Scientist: How can a helical minibinder grip strands and loops that mix aromatic rings, prolines, charged side chains and exposed backbone? That is the problem at this site on virginiamycin B lyase from Clostridiaceae.

The target is: MNIKISEYNLPIEKSGPYGITVGPDGAIWFTENAGNRIGRITTSGEFVEYPLPTKNAKPHAITSGKDGDLWFTEWGSNKIGRITPYGEITEYQIPTPVSEPHGLVLEPYGAIWFSEESDKIGQLVY

The starting binder is: LKFNLKPSDFSTPEGRQKVISENARVNRKLIEEGLDEDPEAVKAVQKQYREIHEQYKREEAAKQ

Co-folded model of the target and the binder:
């Protein structure tokens, strides 16, 4: 088996990318944990970056949603974020304070499930 | 920082592509000016976009 690894530098140093997924638009979406942004790279290699409106959000995991959107955890600000392919961002407070949300996934019937290092599993229905 | 968009841009495939590219342009400019470190500047950009999109939805709801 032959593999080829290619690497692409992010446009801004010290962005600290973490979570990554295929978006509903076919592009690759990722979190920039240190940079406090959501990033997108197209199959042609173009980067677009979307700053988060909450300071020190520390975005972590990201996944595609059921309605052409994407969902991500904000470990530092204790929120679940949503971004559309157009770049509109909405943030939702997690009920448990300092829950430390980490991973998240879309289930087949459309709910978003996420882990909380505070010993909980969250479910977001929309 | 201003979006060069109008509500009618959401109504066609060509307009929606303009919405995508314009949002990318505005966010890139926000970063280039160092304003991405200011939560109020980021919120203002998001608010402006949302207002244009909501106006489009209102205009669509008014049609018969």
């Amino acid at each position: 088996m032959n593999i080829k690894i290619s690497e692409y530098n992010l446009p801004i140093e010290k962005s600290g990318p973490y979570g990554i997924t295929v978006g509903p638009d076919g592009a690759i979406w990722f979190t920039e944990n240190a940079g406090n942004r959501i990033g997108r790279i197209t199959t042609s290699g173009e980067f677009v970056e979307y700053p988060l409106p909450t300071k020190n959000a520390k975005p972590h995991a990201i996944t595609s949603g059921k309605d052409g959107d994407l969902w991500f955890t904000e470990w530092g600000s204790n929120k679940i974020g949503r971004i559309t392919p157009y770049g509109e961002i909405t943030e939702y407070q997690i009920p448990t304070p300092v829950s430390e949300p980490h991973g998240l996934v879309l289930e087949p019937y459309g709910a978003i499930w996420f882990s909380e290092e505070s010993d909980k599993i969250g479910q977001l229905v929309y | 920082l201003k979006f060069n968009l109008k509500p009618s841009d959401f109504s066609t495939p060509e307009g929606r592509q303009k919405v995508i590219s314009e949002n990318a342009r505005v966010n890139r400019k926000l970063i280039e000016e160092g304003l991405d470190e200011d939560p109020e500047a980021v919120k203002a950009v998001q608010k402006q976009y949302r207002e244009i999109h909501e106006q489009y939805k209102r205009e669509e709801a008014a049609k018969q």

Colleague: Its second and third helices face the site. All structures and binding effects here are computed, not measured. Each candidate is compared with the parent, the best design so far.

Scientist: If I20Y goes into helix 2, is the predicted complex more or less stable?

Colleague: Less stable. Ile20 rests against target Tyr86. Tyrosine keeps that contact, reaches target Arg40, and hydrogen-bonds to the target's Asp25 and Pro85 backbone. However, binder Gln46 trades its backbone partners, target Gly87 and Ile89, for Pro51, a rearrangement that may offset the gains.

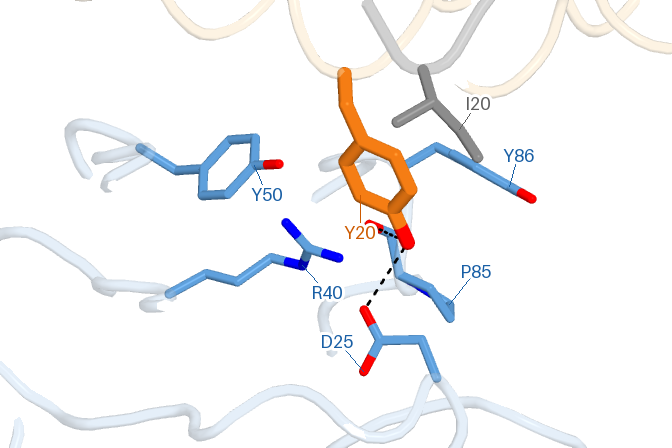
I20Y, with the old side chain gray, the new one orange, and target Asp25, Arg40, Pro85 and Tyr86 blue. Only one of the repeated predictions is pictured each time, with dashes for its possible hydrogen bonds; the text counts only contacts that most of the models share.

Scientist: N23Q, in helix 2: keep or toss?

Colleague: Toss; predicted binding worsens. Glutamine preserves asparagine's hydrogen bond to the target's Tyr86 backbone but leans on target Tyr50 instead of Tyr86. Binder Ile20 loses its packing and Gln46 its backbone bonds, which plausibly explains the decline.

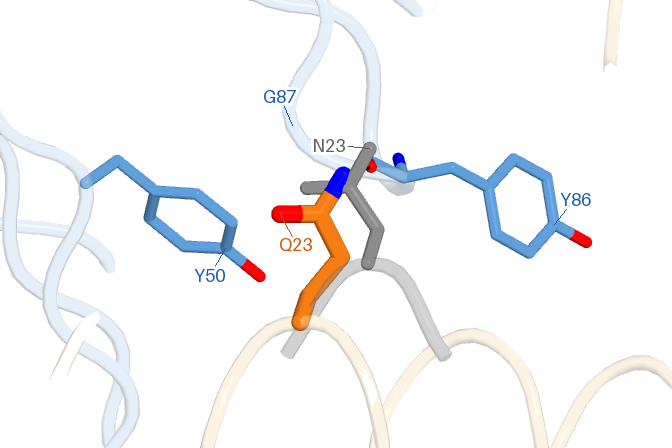
N23Q beside target Tyr50, Tyr86 and Gly87.

Scientist: What do you expect R50A, in helix 3, to do to binding?

Colleague: I expect it to weaken binding greatly. Arg50 lies against target Glu88, pairs with its charge and hydrogen-bonds to the target's Ile89 backbone. Alanine, short and uncharged, only grazes Glu88.

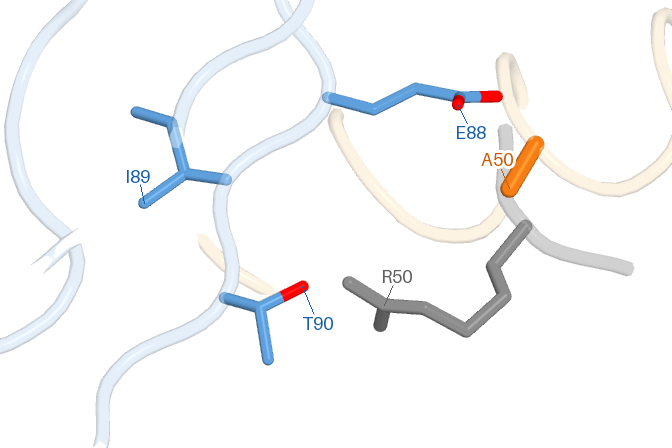
R50A beside target Glu88 and Ile89.

Scientist: Should I expect a boost from A24E in helix 2 with P39A and V42M in helix 3?

Colleague: No, expect a steep decline. In the parent, Ala24 meets target Val48, Pro39 meets target Lys55, and Val42 meets target Pro51 and Pro53. The candidate cannot be placed reliably, so its contacts offer no explanation.

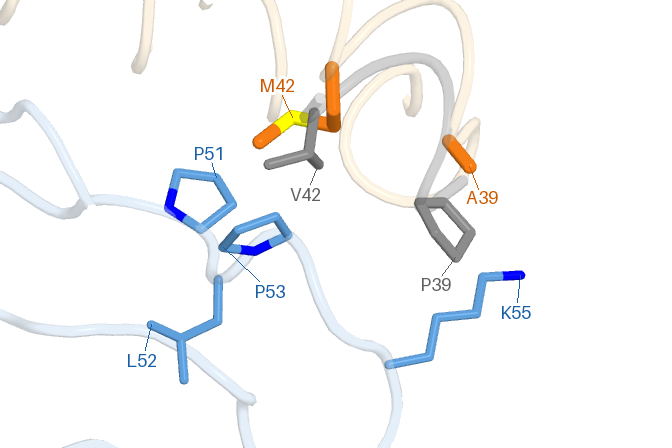
V42M and P39A beside target Pro51, Pro53 and Lys55.

Scientist: If R16V, I20Y and N23Q enter helix 2 together, is the modelled complex more or less stable?

Colleague: More stable, making this the parent. Val16 largely gives up arginine's contact with target Tyr86. Tyr20 now lies against target Arg40 and Val48 and bonds to the Pro85 backbone, while Gln23 hydrogen-bonds to both target Tyr50 and the Tyr86 backbone. Binder Asn27 and Arg28 also engage target Glu49. Since I20Y and N23Q each hurt alone, the changes may cooperate to reseat the helix, but none can take sole credit.

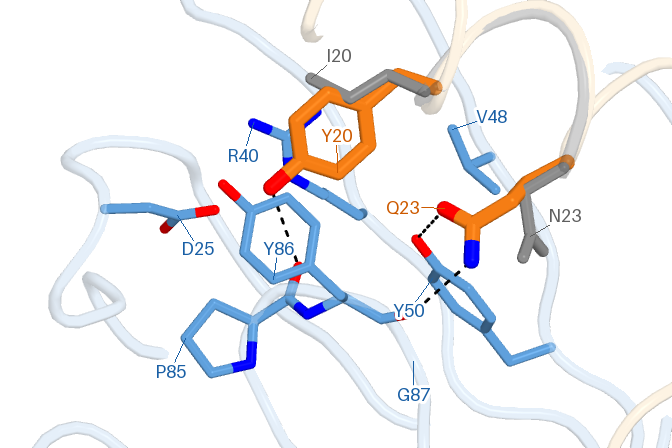
I20Y and N23Q near target Arg40, Val48, Tyr50 and Tyr86, with the old binder overlaid on the new pose.

Scientist: E32R, in helix 2: keep or toss?

Colleague: Keep; predicted binding improves, and the change joins the parent. Glutamate has no lasting partner on the target, whereas arginine donates a hydrogen bond to the backbone of target Pro11. That bond, or the charge reversal, may account for the gain.

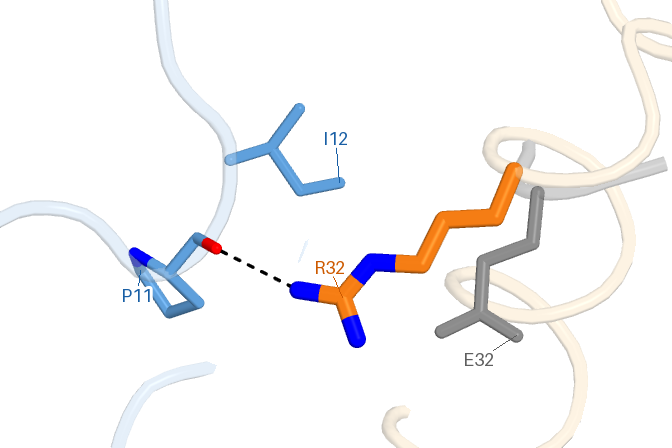
E32R beside target Pro11 and Ile12.

Scientist: What effect, if any, do you expect from Q23Y in helix 2?

Colleague: Much weaker predicted binding. Tyrosine contacts target Val48, Tyr50 and Gly87, bonding to the Gly87 backbone, but forfeits both of glutamine's hydrogen bonds. Binder Arg32 and Arg50 lose their backbone bonds too, suggesting that the bulky ring disturbs the wider fit.

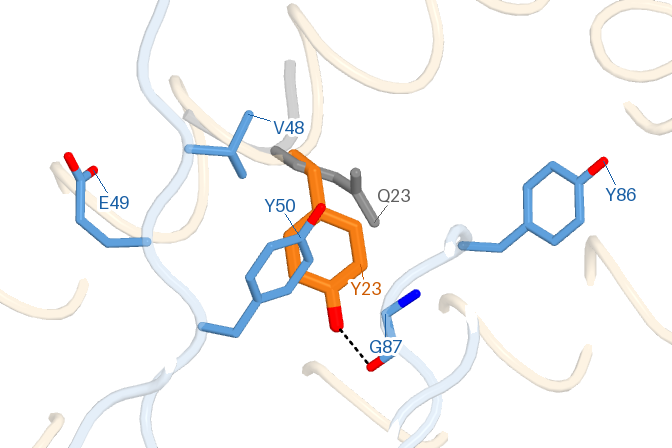
Q23Y beside target Val48, Tyr50, Tyr86 and Gly87.

Scientist: Should I expect Y20L, R28Q and R32K, all in helix 2, to boost binding?

Colleague: No, expect a large drop. Of tyrosine's partners, Leu20 retains only target Arg40. Arg28 contacts target Pro11, forms a salt bridge with target Glu49 and bonds to the Phe47 backbone, while neutral glutamine merely brushes Pro11. Lys32 loses the bond to target Pro11. Any of these losses could contribute.

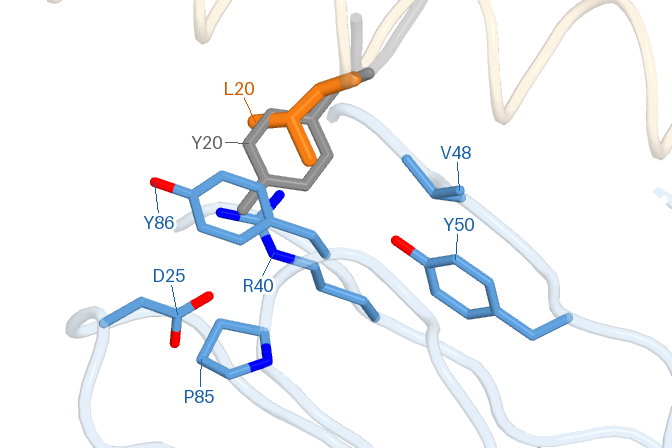
Y20L beside target Arg40, Val48 and Pro85.

Scientist: With K43V, Y49S and R50G in helix 3, is the predicted complex more or less stable?

Colleague: About equally stable, so the parent stays. Val43 nearly loses target Pro53. Ser49 gives up tyrosine's packing against target Tyr86 and Glu88 and its backbone bond, and Gly50 drops the bond to target Ile89. Binder Tyr20 gains contacts with target Asp25 and Pro85, perhaps compensating. Arg50 also lacks its original salt bridge in this parent, so it may matter less now.

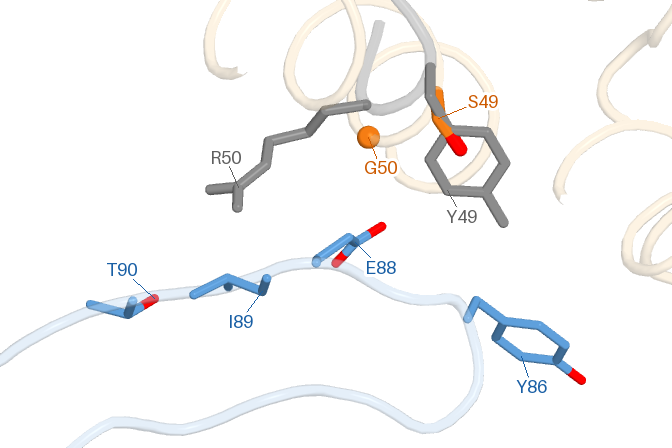
Y49S and R50G beside target Tyr86, Glu88 and Ile89.

Scientist: E37D in the loop, with R50Q and H53N in helix 3: keep or toss?

Colleague: Toss; modelled binding worsens. Either acid at position 37 only skims target Lys55. Gln50 lies against target Glu88 without arginine's bond to the Ile89 backbone. Asn53 keeps histidine's hydrogen bond to target Glu88, but both it and binder Phe10 lose contact with target Tyr86. Uncovering that ring may be part of the cost.

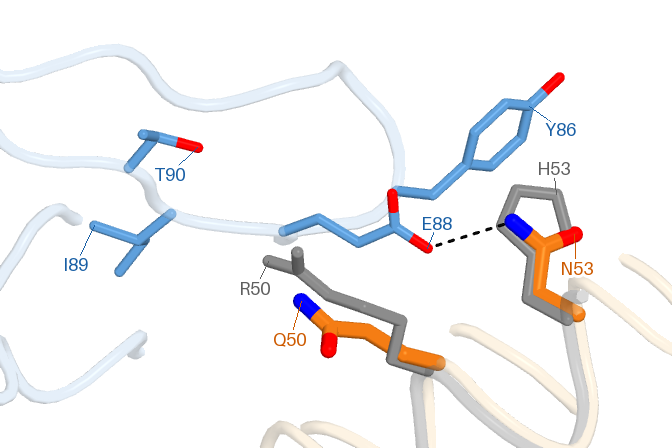
H53N and R50Q beside target Tyr86, Glu88 and Ile89.

Scientist: What do you expect from R28N in helix 2, D36Y in the loop and Q46Y in helix 3?

Colleague: I expect far weaker binding. The parent's Arg28 pairs with target Glu49, Asp36 grazes target Arg37 and Pro51, and Gln46 bonds to the target's Pro51 backbone. Removing polar links while adding bulk may be disruptive, but no dependable pose emerges to show why.

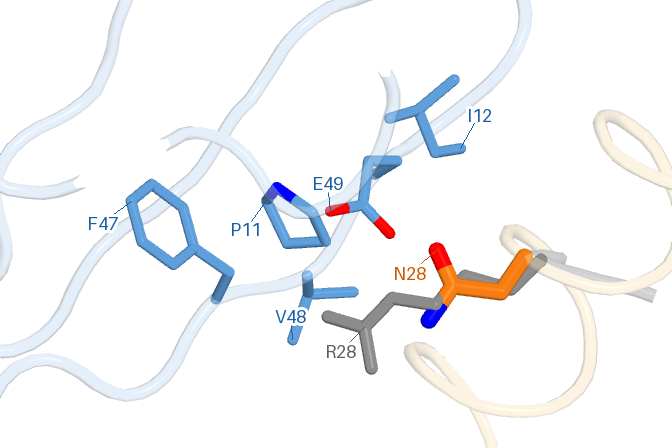
R28N near target Pro11, Phe47 and Glu49, with the variant overlaid on the earlier design's pose.

Scientist: Should I expect a boost from Y20H in helix 2 with K43Y and Q46F in helix 3?

Colleague: No, expect a sharp fall. These replace Tyr20 against target Arg40 and Val48, Lys43 against target Pro53, and Gln46, whose hydrogen bond phenylalanine's side chain cannot make. The candidate's placement is too uncertain to assign blame.

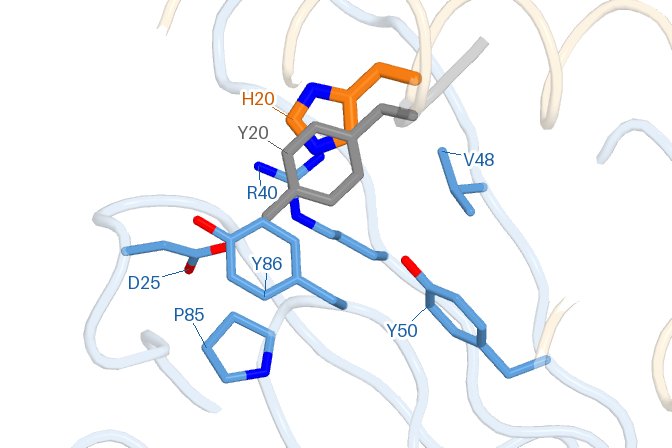
Y20H beside target Arg40, Val48 and Pro85.

Scientist: If I31D and R32N go into helix 2 and R50M into helix 3, what happens to predicted stability?

Colleague: It falls greatly. Ile31 nestles against target Ile12, Arg37 and Pro51; aspartate gains a salt bridge with Arg37 but leaves Pro51. Asn32 and Met50 lose the arginines' backbone bonds, though methionine touches target Glu88. The new charge pair apparently cannot repay the combined losses.

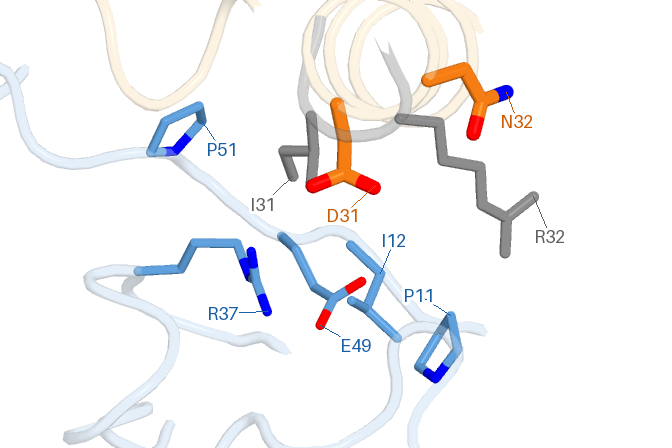
I31D and R32N beside target Pro11, Ile12, Arg37 and Pro51.

Scientist: R28V and L30F in helix 2, with E37Y in the loop: keep or toss?

Colleague: Toss; predicted binding is much worse. Val28 retains none of arginine's contacts, and Phe30, like leucine, hardly reaches target Pro51. Position 37 goes from brushing target Lys55 to bonding with it through the binder's backbone. Losing Arg28 is a plausible cause, though it is not isolated here.

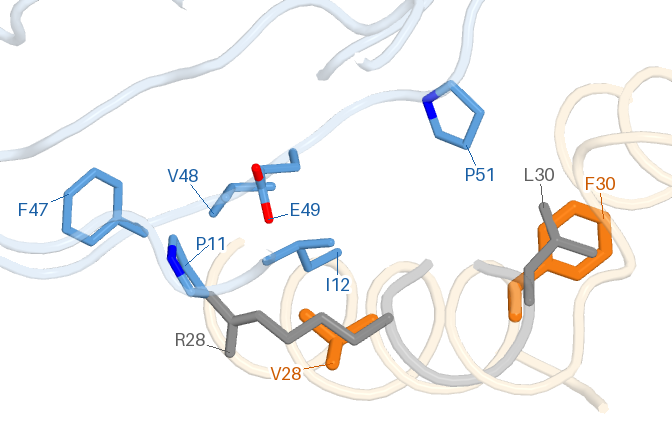
R28V and L30F beside target Pro11, Phe47, Glu49 and Pro51.

Scientist: What do you expect Y49F, in helix 3, to do to binding?

Colleague: I expect it to strengthen binding, so it is carried forward. The ring still lies against target Tyr86 and Glu88, without tyrosine's bond to the Tyr86 backbone. Binder Val19 gains contact with target Tyr86, while binder Ala24 and Arg32 lose their contacts. Perhaps the hydroxyl's bond does not repay the cost of shedding water.

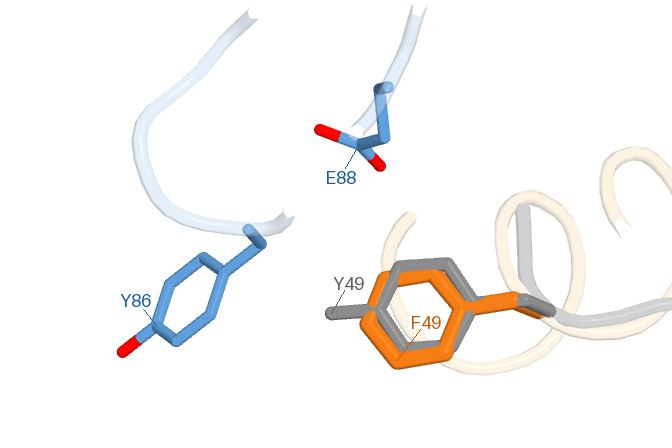
Y49F beside target Tyr86 and Glu88.

Scientist: Should I expect N27G, in helix 2, to boost binding?

Colleague: No, expect a decline. Asn27 bonds to the target's Glu49 backbone and rests on target Pro51. Glycine does neither and may loosen the helix, although binder Ala24 regains target Val48.

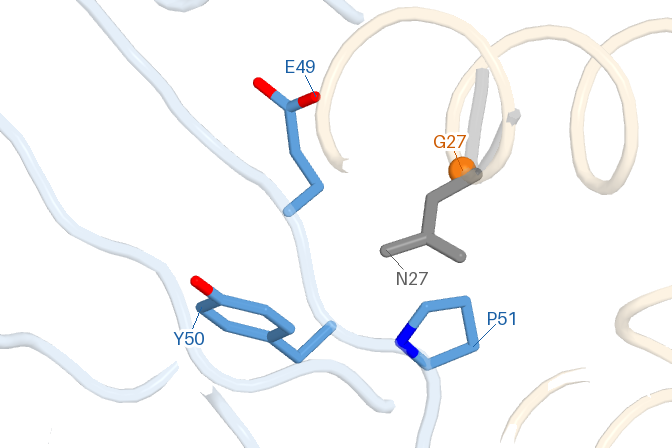
N27G beside target Glu49, Tyr50 and Pro51.

Scientist: Which design comes out best?

Colleague: The one carrying R16V, I20Y, N23Q, E32R and Y49F. It is predicted to bind far better than the start, with a confidently modelled interface.

Its sequence is: LKFNLKPSDFSTPEGVQKVYSEQARVNRKLIREGLDEDPEAVKAVQKQFREIHEQYKREEAAKQ

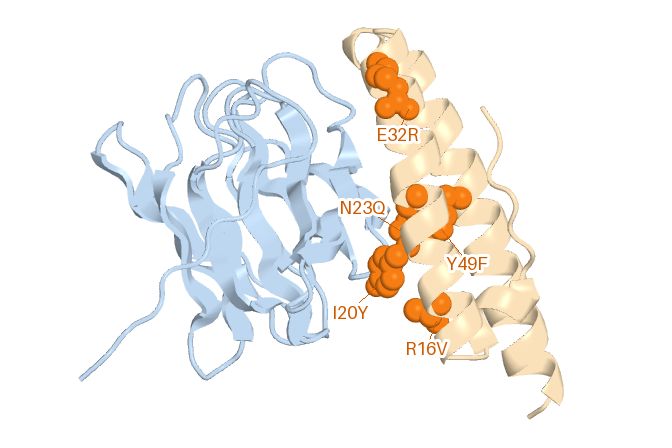
The final complex, with the target pale blue, the binder pale orange and side chains that differ from the start as orange spheres.

Scientist: So what does this target want from a binder?

Colleague: The predictions favor packing around its tyrosines and prolines, together with hydrogen bonds to its backbone. On binder helix 2, that means aromatic Tyr20 against target Arg40 and Val48 and the Gln23 amide at target Tyr50, favored as a set with Val16. Further along, they favor an amide at 27 and arginine at 28 for target Glu49, and nonpolar Ile31 by target Ile12 and Pro51. Arginine at 32 helps, though its bond does not persist.

On helix 3, Val42 and polar Gln46 meet target Pro51, while the rings of Phe49 and His53 cover target Tyr86 and Glu88. Binder Arg50 bonds to the target backbone, but its importance seems to depend on context.

The predictions argue against tyrosine at binder position 23, glycine at 27, and combinations that remove Tyr20 or Arg28 or put a ring at 46. They also caution against judging a change by its new contacts alone, because those can come with losses elsewhere.